# Side-chain substitutions in a nanobody designed against an acyl-CoA thioesterase

The starting design was a 112-residue nanobody (VHH) modelled against an acyl-CoA thioesterase. All structures and binding effects described here were computed, not measured. Residues are numbered sequentially along each chain, without an antibody numbering scheme.

Target sequence: MNLWFRMIRVIIRALLGRKLDPLGLSVVHFRVWPHDLDVNMHMNNGRYLTLMDLGRLDLMIRTGMGRLLLRERWMPIAASAMIRFRKPLLPFQRFRLETRVLCWDEKWFFLEQKLVQGDRTVSVALLKGCMRVSGGHVPPSDIFEKVTGRAHPAPEMPETVQRWVEAEDAVKEQV

Starting nanobody sequence: EVQLVESGGGLVQAGGSLRLSCVASGIITSKTVLAWYRQPPGNERDWVATIIRDATYYADSVKGRFTVSRDNAKNTLYLQMNSLEPEDTATYYCWDYNRNIWGQGTLVTVSS

Computed backbone of the complex, before any changes:
């Protein structure tokens, strides 16, 4: 199925859907179609990342961040991602994509995205992103304050994110 | 390992009040993000309220009627529900955002 149709469906459903709190859980439902498959009859690995973009889109719209970004001309940037594939998705299987903001610091958002069937996690990803503006970035604390109308404290950074940041810092030092 | 147990649900008449409790088996702190969600019969879970530190956030449908609070010494999250309407009928779930764990839910039925 063409990604444009999936994107349009996600946007419309998000605009008509109930609002989420900024730390809430976005859930988007999908089905594996034949055009999602690679030659091994499993969902293509690149398709996972493409669908994850749609999960973040739903989250942004339903939390009110999407309107803010458009109004302020801020550009969301995905700087780094880590994904673990645990189980293949097979033809015609239904699954859901869960997306949530884990935490943030002075510059970076950290998100978790999971593909789930029933009680089973099929894949999990961590994503590091920021909001760019001319000449810099927008602090996440300012974004959450504008969305909620008052200061919003950051959640405690999970150990998994702390370890991931340390690994990224080590790679940067190798350059 | 950490479990959340909701209680305080039941049958109540429209206009009435209930107080839900959610007890965590592990330590919660001011930095723990806790939330209430509800699942009406035949529907998906809807966000109700969130608390982190001293900040509270509410869905539009419950704002002014529901109050979320916590007692960290007792590892307990509360939801005070006032002016209940039949549309508030749902199974109410407690969510520990940091650990990504859910309680088993407590049923609230509001009769007209």
């Amino acid at each position: 199925m063409n990604l444009w149709f999936r994107m349009i469906r996600v946007i419309i459903r998000a605009l008509l859907g109930r609002k989420l709190d900024p730390l809430g859980l976005s859930v988007v439902h999908f089905r594996v179609w034949p055009h999602d498959l690679d030659v091994n009859m499993h969902m293509n690995n690149g398709r996972y990342l493409t669908l994850m973009d749609l999960g973040r889109l739903d989250l942004m719209i339903r939390t009110g961040m999407g309107r803010l970004l458009l109004r302020e001309r801020w550009m969301p940037i995905a700087a780094s991602a880590m994904i673990r594939f645990r189980k293949p998705l097979l033809p015609f299987q239904r699954f859901r994509l869960e997306t949530r903001v884990l935490c943030w610091d002075e510059k970076w958002f950290f998100l978790e995205q999971k593909l789930v069937q029933g009680d089973r996690t099929v894949s999990v990803a961590l994503l590091k992103g920021c909001m760019r503006v001319s000449g810099g970035h927008v602090p996440p604390s300012d974004i959450f304050e504008k969305v909620t109308g008052r200061a919003h404290p950051a959640p405690e950074m999970p150990e998994t994110v702390q370890r991931w940041v340390e690994a990224e810092d080590a790679v940067k030092e190798q350059v | 390992e950490v479990q959340l147990v909701e209680s305080g649900g039941g049958l109540v008449q429209a206009g009435g009040s209930l107080r839900l409790s959610c007890v965590a088996s592990g330590i919660i702190t001011s930095k723990t993000v806790l939330a209430w969600y509800r699942q009406p019969p035949g529907n998906e879970r809807d966000w109700v309220a969130t608390i982190i530190r001293d900040a509270t956030y509410y869905a539009d449908s419950v704002k002014g009627r529901f109050t979320v609070s916590r007692d960290n010494a007792k590892n307990t999250l509360y939801l005070q529900m006032n002016s209940l309407e039949p549309e508030d009928t749902a199974t109410y779930y407690c969510w520990d955002y940091n650990r990504n764990i859910w309680g088993q839910g407590t049923l609230v039925t509001v009769s007209s």

The nanobody sat mainly across two target loops, around L23 and P153, and an adjacent strand. In CDR3, W95, Y97 and N100 rested against target R100, with Y97 also reaching L23, L102 and P155. In CDR2, T50 hydrogen-bonded to target D21, while I52, R53, T56 and Y57 lined the target stretch from T148 to P153. Framework residues E44 and D46 formed salt bridges with target R13 and R18, respectively.

Each trial modified the parent sequence, meaning the best design up to that point, and was compared with it. Substitutions always refer to the nanobody.

## Trial 1. K31M+Y57F+Y97I

K31M+Y57F+Y97I shifted predicted binding sharply downward, and the parent sequence was kept. No reliable complex emerged. In the parent, CDR1 residue K31 only grazed target E156, Y57 hydrogen-bonded to the backbone of target A151, and Y97 lay among target L23, R100, L102 and P155. Losing the ring at 97 was a plausible cause, but the substitutions were not separated.

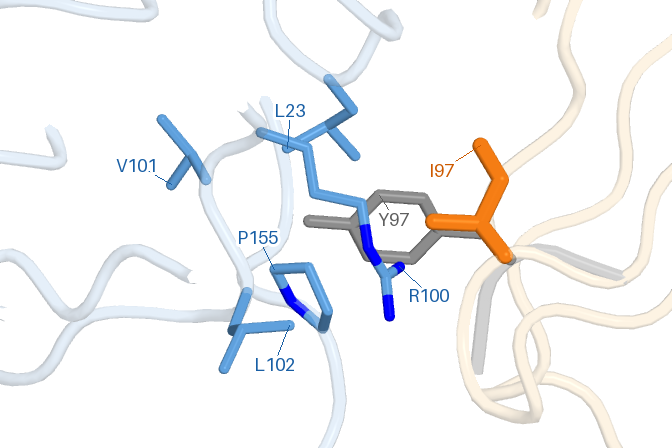
Y97I laid onto the parent pose near target L23, R100, L102 and P155, with the old side chain gray, the new one orange and target residues blue. Throughout, dashed lines are the polar contacts of just the one model drawn; the text counts only contacts that most of the models share.

## Trial 2. T50H+N100D

Upon T50H+N100D, the complex was predicted to form more readily, and this variant became the parent sequence. T50 had hydrogen-bonded to target D21; the larger H50 leaned against D21 and hydrogen-bonded to target H152, spanning both loops. D100 kept the contact with target R100 and added a salt bridge to target K114, despite the like charge of nearby E112. Y97 lost its contacts with target L102 and P155. Either substitution could have supplied the gain.

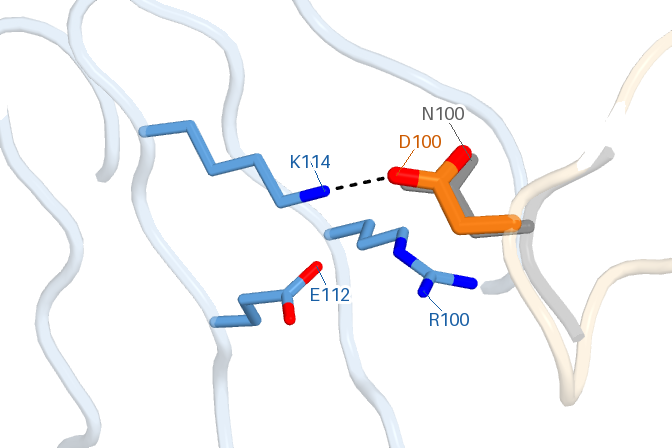
N100D beside target R100, E112 and K114.

## Trial 3. Y97F

The predicted binding outlook for Y97F was positive, and the substitution was carried forward. Both residues touched target L23 and made a backbone hydrogen bond to target R100, but F97 also recovered contact with L102 and P155. Removing the hydroxyl probably let the ring settle into this largely nonpolar patch.

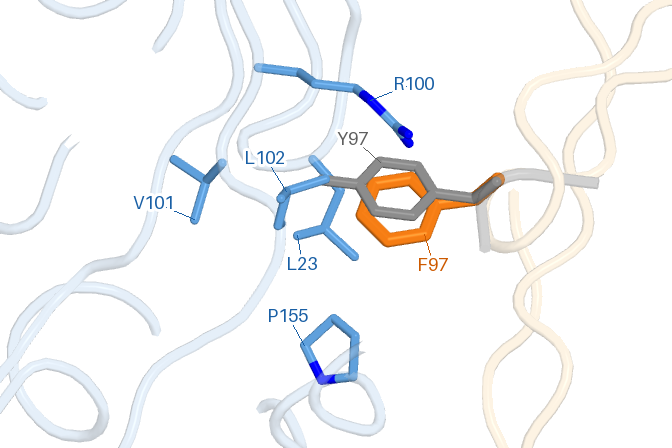
Y97F among target L23, R100, V101, L102 and P155.

## Trial 4. I52H

I52H moved predicted binding downward and was not retained. In CDR2, I52 had rested against target H152, P153 and P155. H52 hydrogen-bonded to the P153 backbone but no longer reached P155, and neighboring R53 lost its hydrogen bond to the backbone of target A154. In this setting, the new polar contact apparently did not repay those losses.

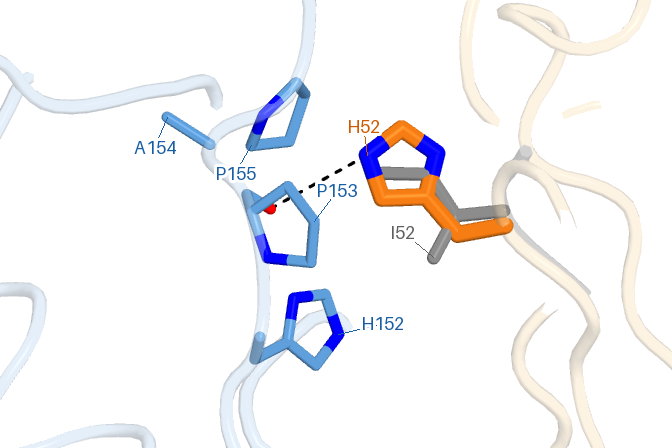
I52H beside target H152, P153, A154 and P155.

## Trial 5. I52L+Y57F

With I52L+Y57F, the modelled complex formed about as readily as before, and the parent sequence stood. L52 kept target P153 and P155 but lost H152. F57 preserved the ring contacts with target T148, R150 and H152 while giving up the hydrogen bond to the A151 backbone. Elsewhere, W47 gained a hydrogen bond to target D21 and W95 lost contact with target R100. The gains and losses may have balanced.

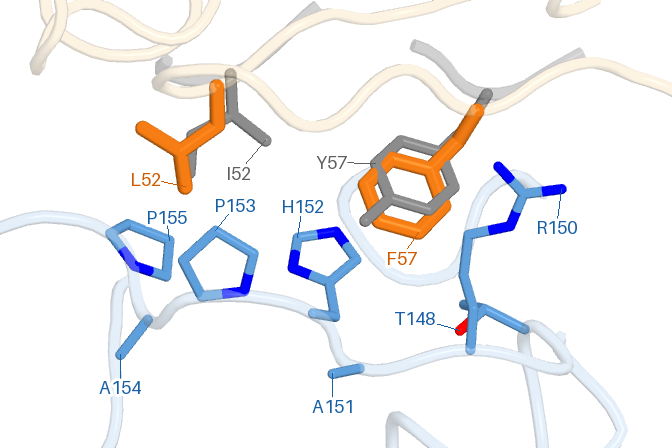
Y57F and I52L along target T148 and R150 to P155.

## Trial 6. A55G

The binding outlook for A55G was computed to be neutral, and it was not adopted. Alanine and glycine at this CDR2 position both had only marginal contact with target R150, suggesting that the methyl group contributed little. I52 lost contact with target H152 at no evident cost.

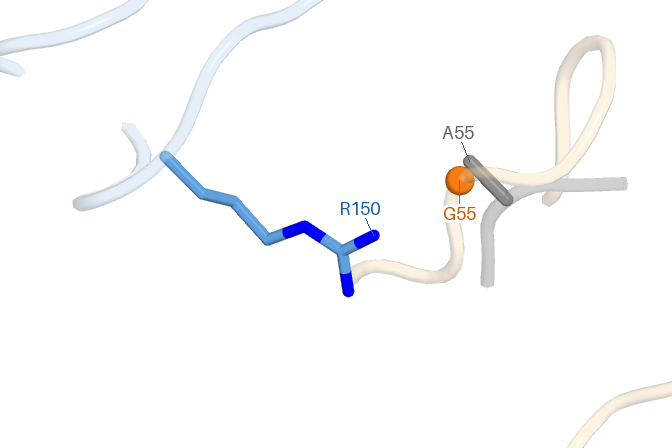
A55G near target R150.

## Trial 7. S30N

S30N left predicted binding essentially level, so the parent sequence was unchanged. Neither serine nor asparagine at this CDR1 position touched the target consistently, which fitted the lack of effect.

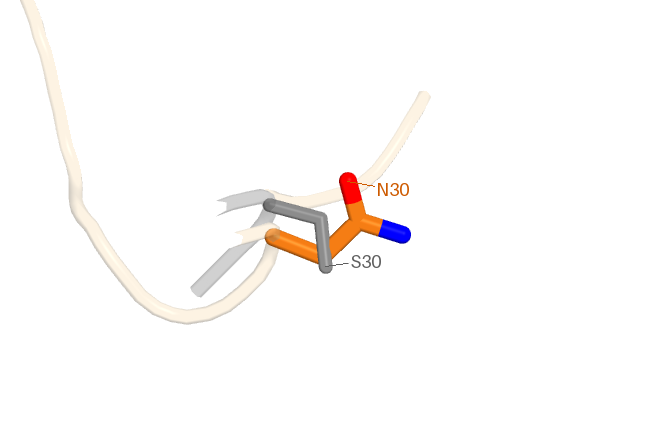
S30N, with no target residue close enough to be drawn.

## Trial 8. F97E

Upon F97E, the complex was predicted to form far less readily, and phenylalanine was kept. The variant could not be placed on the target with confidence. F97 had lain against target L23, L102 and P155, where glutamate would remove the aromatic surface and introduce a charge that is costly to bury. The proximity of target R100 apparently offered no compensation.

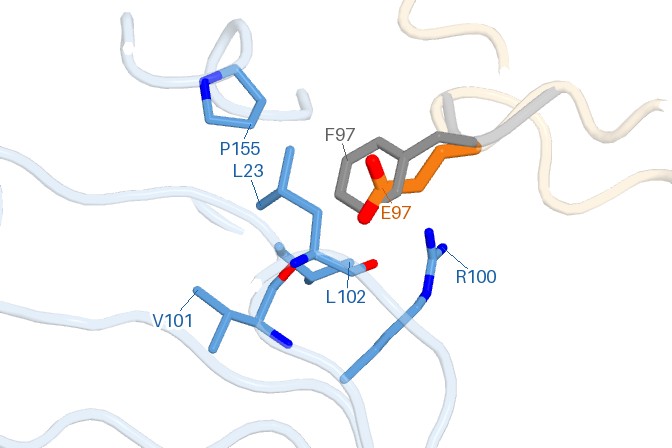
F97E laid onto the parent pose near target L23, R100, L102 and P155.

## Trial 9. I52L+Y57F+F97Y

The predicted outlook for I52L+Y57F+F97Y was negative, and the variant was set aside. L52 again lost target H152, and F57 again lost the bond to the target A151 backbone, this time also touching P153. Y97 hydrogen-bonded to target D21 but left L102 and P155. Because I52L+Y57F had been neutral in trial 5, the decline pointed to the restored hydroxyl. As in trial 3, nonpolar contact seemed to serve this position better.

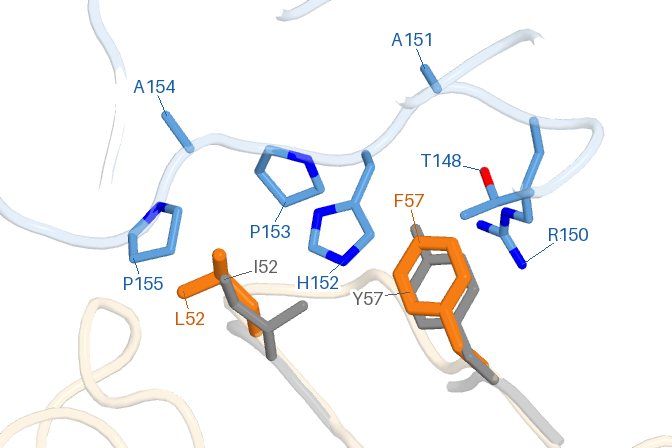
Y57F and I52L beside target T148 and R150 to P155.

## Trial 10. S30N+I52H+A55G

S30N+I52H+A55G sent predicted binding sharply upward, and the variant became the parent sequence. N30 remained away from the target, and G55 still only brushed target R150. H52, however, sat differently than in trial 4: it left the target prolines that I52 had touched, hydrogen-bonded to D21 and H152, and rested against L23 and H152.

Elsewhere, K31 gained a salt bridge to target E156, V33 contacted L23, and framework Y37 hydrogen-bonded to the L25 backbone. H50 and Y57 lost their bonds to target H152 and A151, respectively.

Individually, these substitutions had been neutral or unfavorable, so the gain belonged to the combination. Glycine may have freed CDR2 to reposition the histidine, although that pair was never tested without S30N.

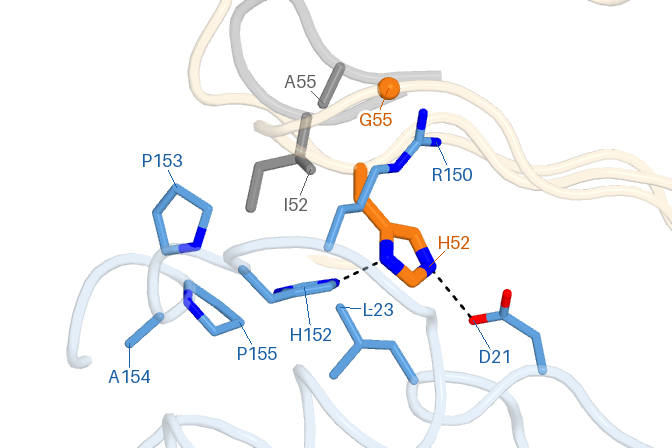
I52H and A55G near target D21, L23, R150, H152 and P153.

## Trial 11. H52R+Y57D

With H52R+Y57D, the modelled complex formed much less readily, and neither substitution was kept. R52 still touched target L23 and hydrogen-bonded to H152, but exchanged the bond to D21 for one to the P153 backbone. D57 formed a salt bridge with target R150, yet lost the ring contacts with T148 and R150 and brought its negative charge near target D21. These losses probably outweighed the salt bridge, though each substitution's share was unresolved.

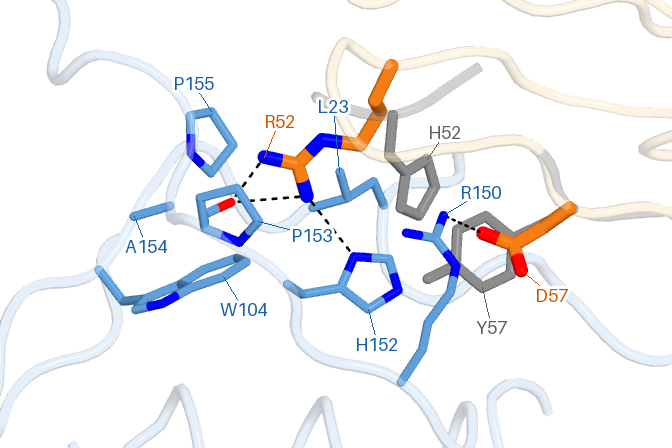
H52R and Y57D near target L23, R150, H152 and P153.

## Trial 12. T56P

The computed binding outlook for T56P was strongly negative, and threonine was retained. The backbone hydrogen bond from this CDR2 position to target R150 survived, so the local contact did not explain the result. Farther away, K31 lost its salt bridge to target E156 and V33 lost L23, while W47 and H50 gained hydrogen bonds. Proline's restricted backbone may have shifted how the nanobody sat.

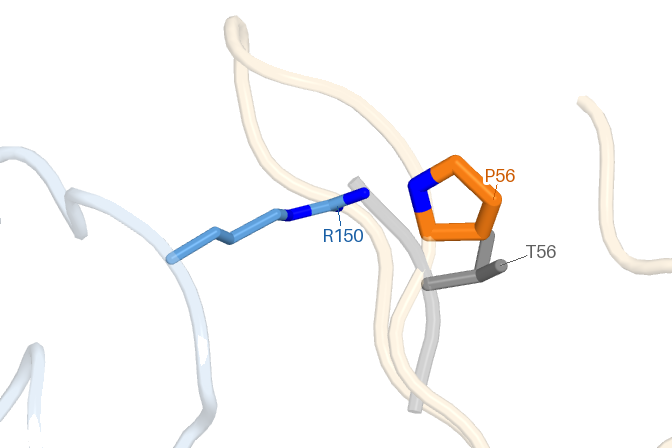
T56P beside target R150.

## Trial 13. H50F+D54E+T56S

H50F+D54E+T56S drove predicted binding steeply downward, and the parent sequence remained. F50 touched target D21, L23 and G24 but could not hydrogen-bond to D21 as H50 had. D54 had formed a salt bridge with target R150 and a hydrogen bond with H152; the longer E54 kept only a contact with P153. S56 preserved the backbone bond to target R150. H52 also lost its hydrogen bonds to target D21 and H152. Disruption of this polar network was the likely cause, though no single substitution was isolated.

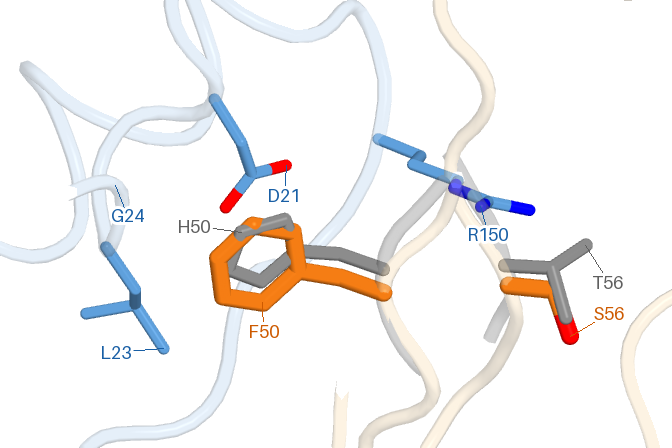
H50F and T56S near target D21, L23, G24 and R150.

## Trial 14. D54Y+G55R+W95I

Upon D54Y+G55R+W95I, the complex was predicted to form far less readily, and the variant was dropped. Modelling gave no dependable binding arrangement. The substitutions removed the D54 partner of target R150, placed a positive charge near that arginine, and shrank the CDR3 side chain that had covered target G24, L25 and R100. Any of these could have contributed.

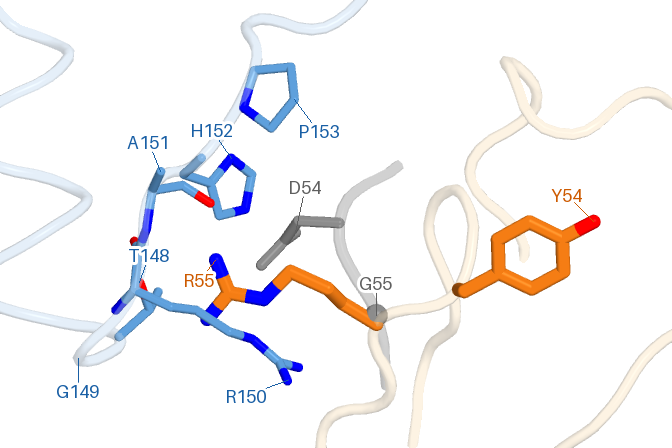
D54Y and G55R laid onto the parent pose near target T148 to P153.

## Trial 15. G55K

The predicted outlook for G55K was strongly negative, and glycine was kept. K55 reached target P153, but W47 lost contact with target K19 and L20, and H50 no longer lay snugly against D21. New contacts from H52 and Y57 apparently did not compensate. A long, positive side chain may have suited the vicinity of target R150 poorly, or the loop may have needed glycine's flexibility in this background.

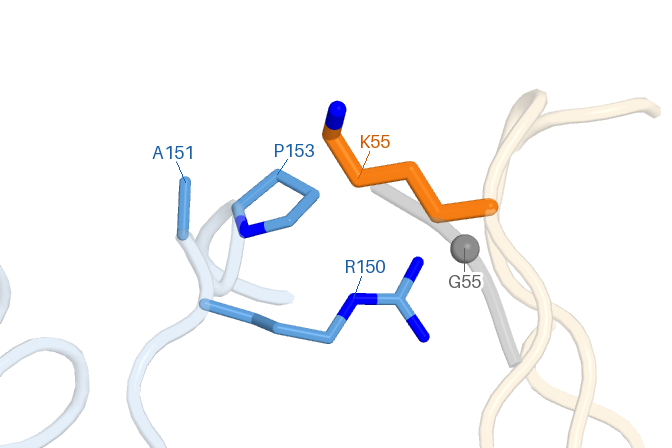
G55K beside target R150, A151 and P153.

## Final design and interface requirements

The best design came from trial 10 and carried S30N+T50H+I52H+A55G+Y97F+N100D. It was predicted to bind far better than the starting design, with a confidently modelled interface.

Final nanobody sequence: EVQLVESGGGLVQAGGSLRLSCVASGIITNKTVLAWYRQPPGNERDWVAHIHRDGTYYADSVKGRFTVSRDNAKNTLYLQMNSLEPEDTATYYCWDFNRDIWGQGTLVTVSS

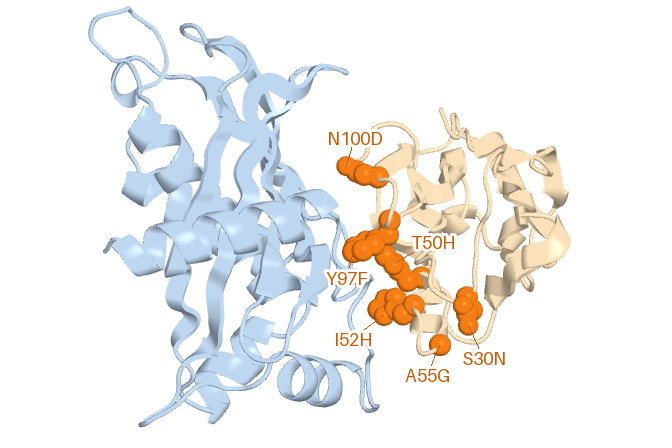
The final complex, with the target pale blue, the nanobody pale orange and side chains that differ from the start shown as orange spheres.

In CDR3, the predictions favored a nonpolar aromatic ring at 97, with phenylalanine against target L23, L102 and P155. Tyrosine fared worse there, and glutamate far worse. W95 covered target G24, L25 and R100, and D100 paired with target R100 and K114, although neither position was varied alone.

In CDR2, the predictions favored a precisely spaced polar network: H50 and H52 bonded to target D21, H52 and D54 to target H152, and D54 to target R150. Histidine at 52 helped only in the company of G55 and N30. A small residue at 55 and an aromatic ring at 57 completed this surface, while K31, D46 and D60 added peripheral salt bridges to target E156, R18 and K19.

The predictions argued against charge at 97, lysine at 55, proline at 56, and combinations that traded the CDR2 hydrogen-bond network for bulk or an isolated salt bridge.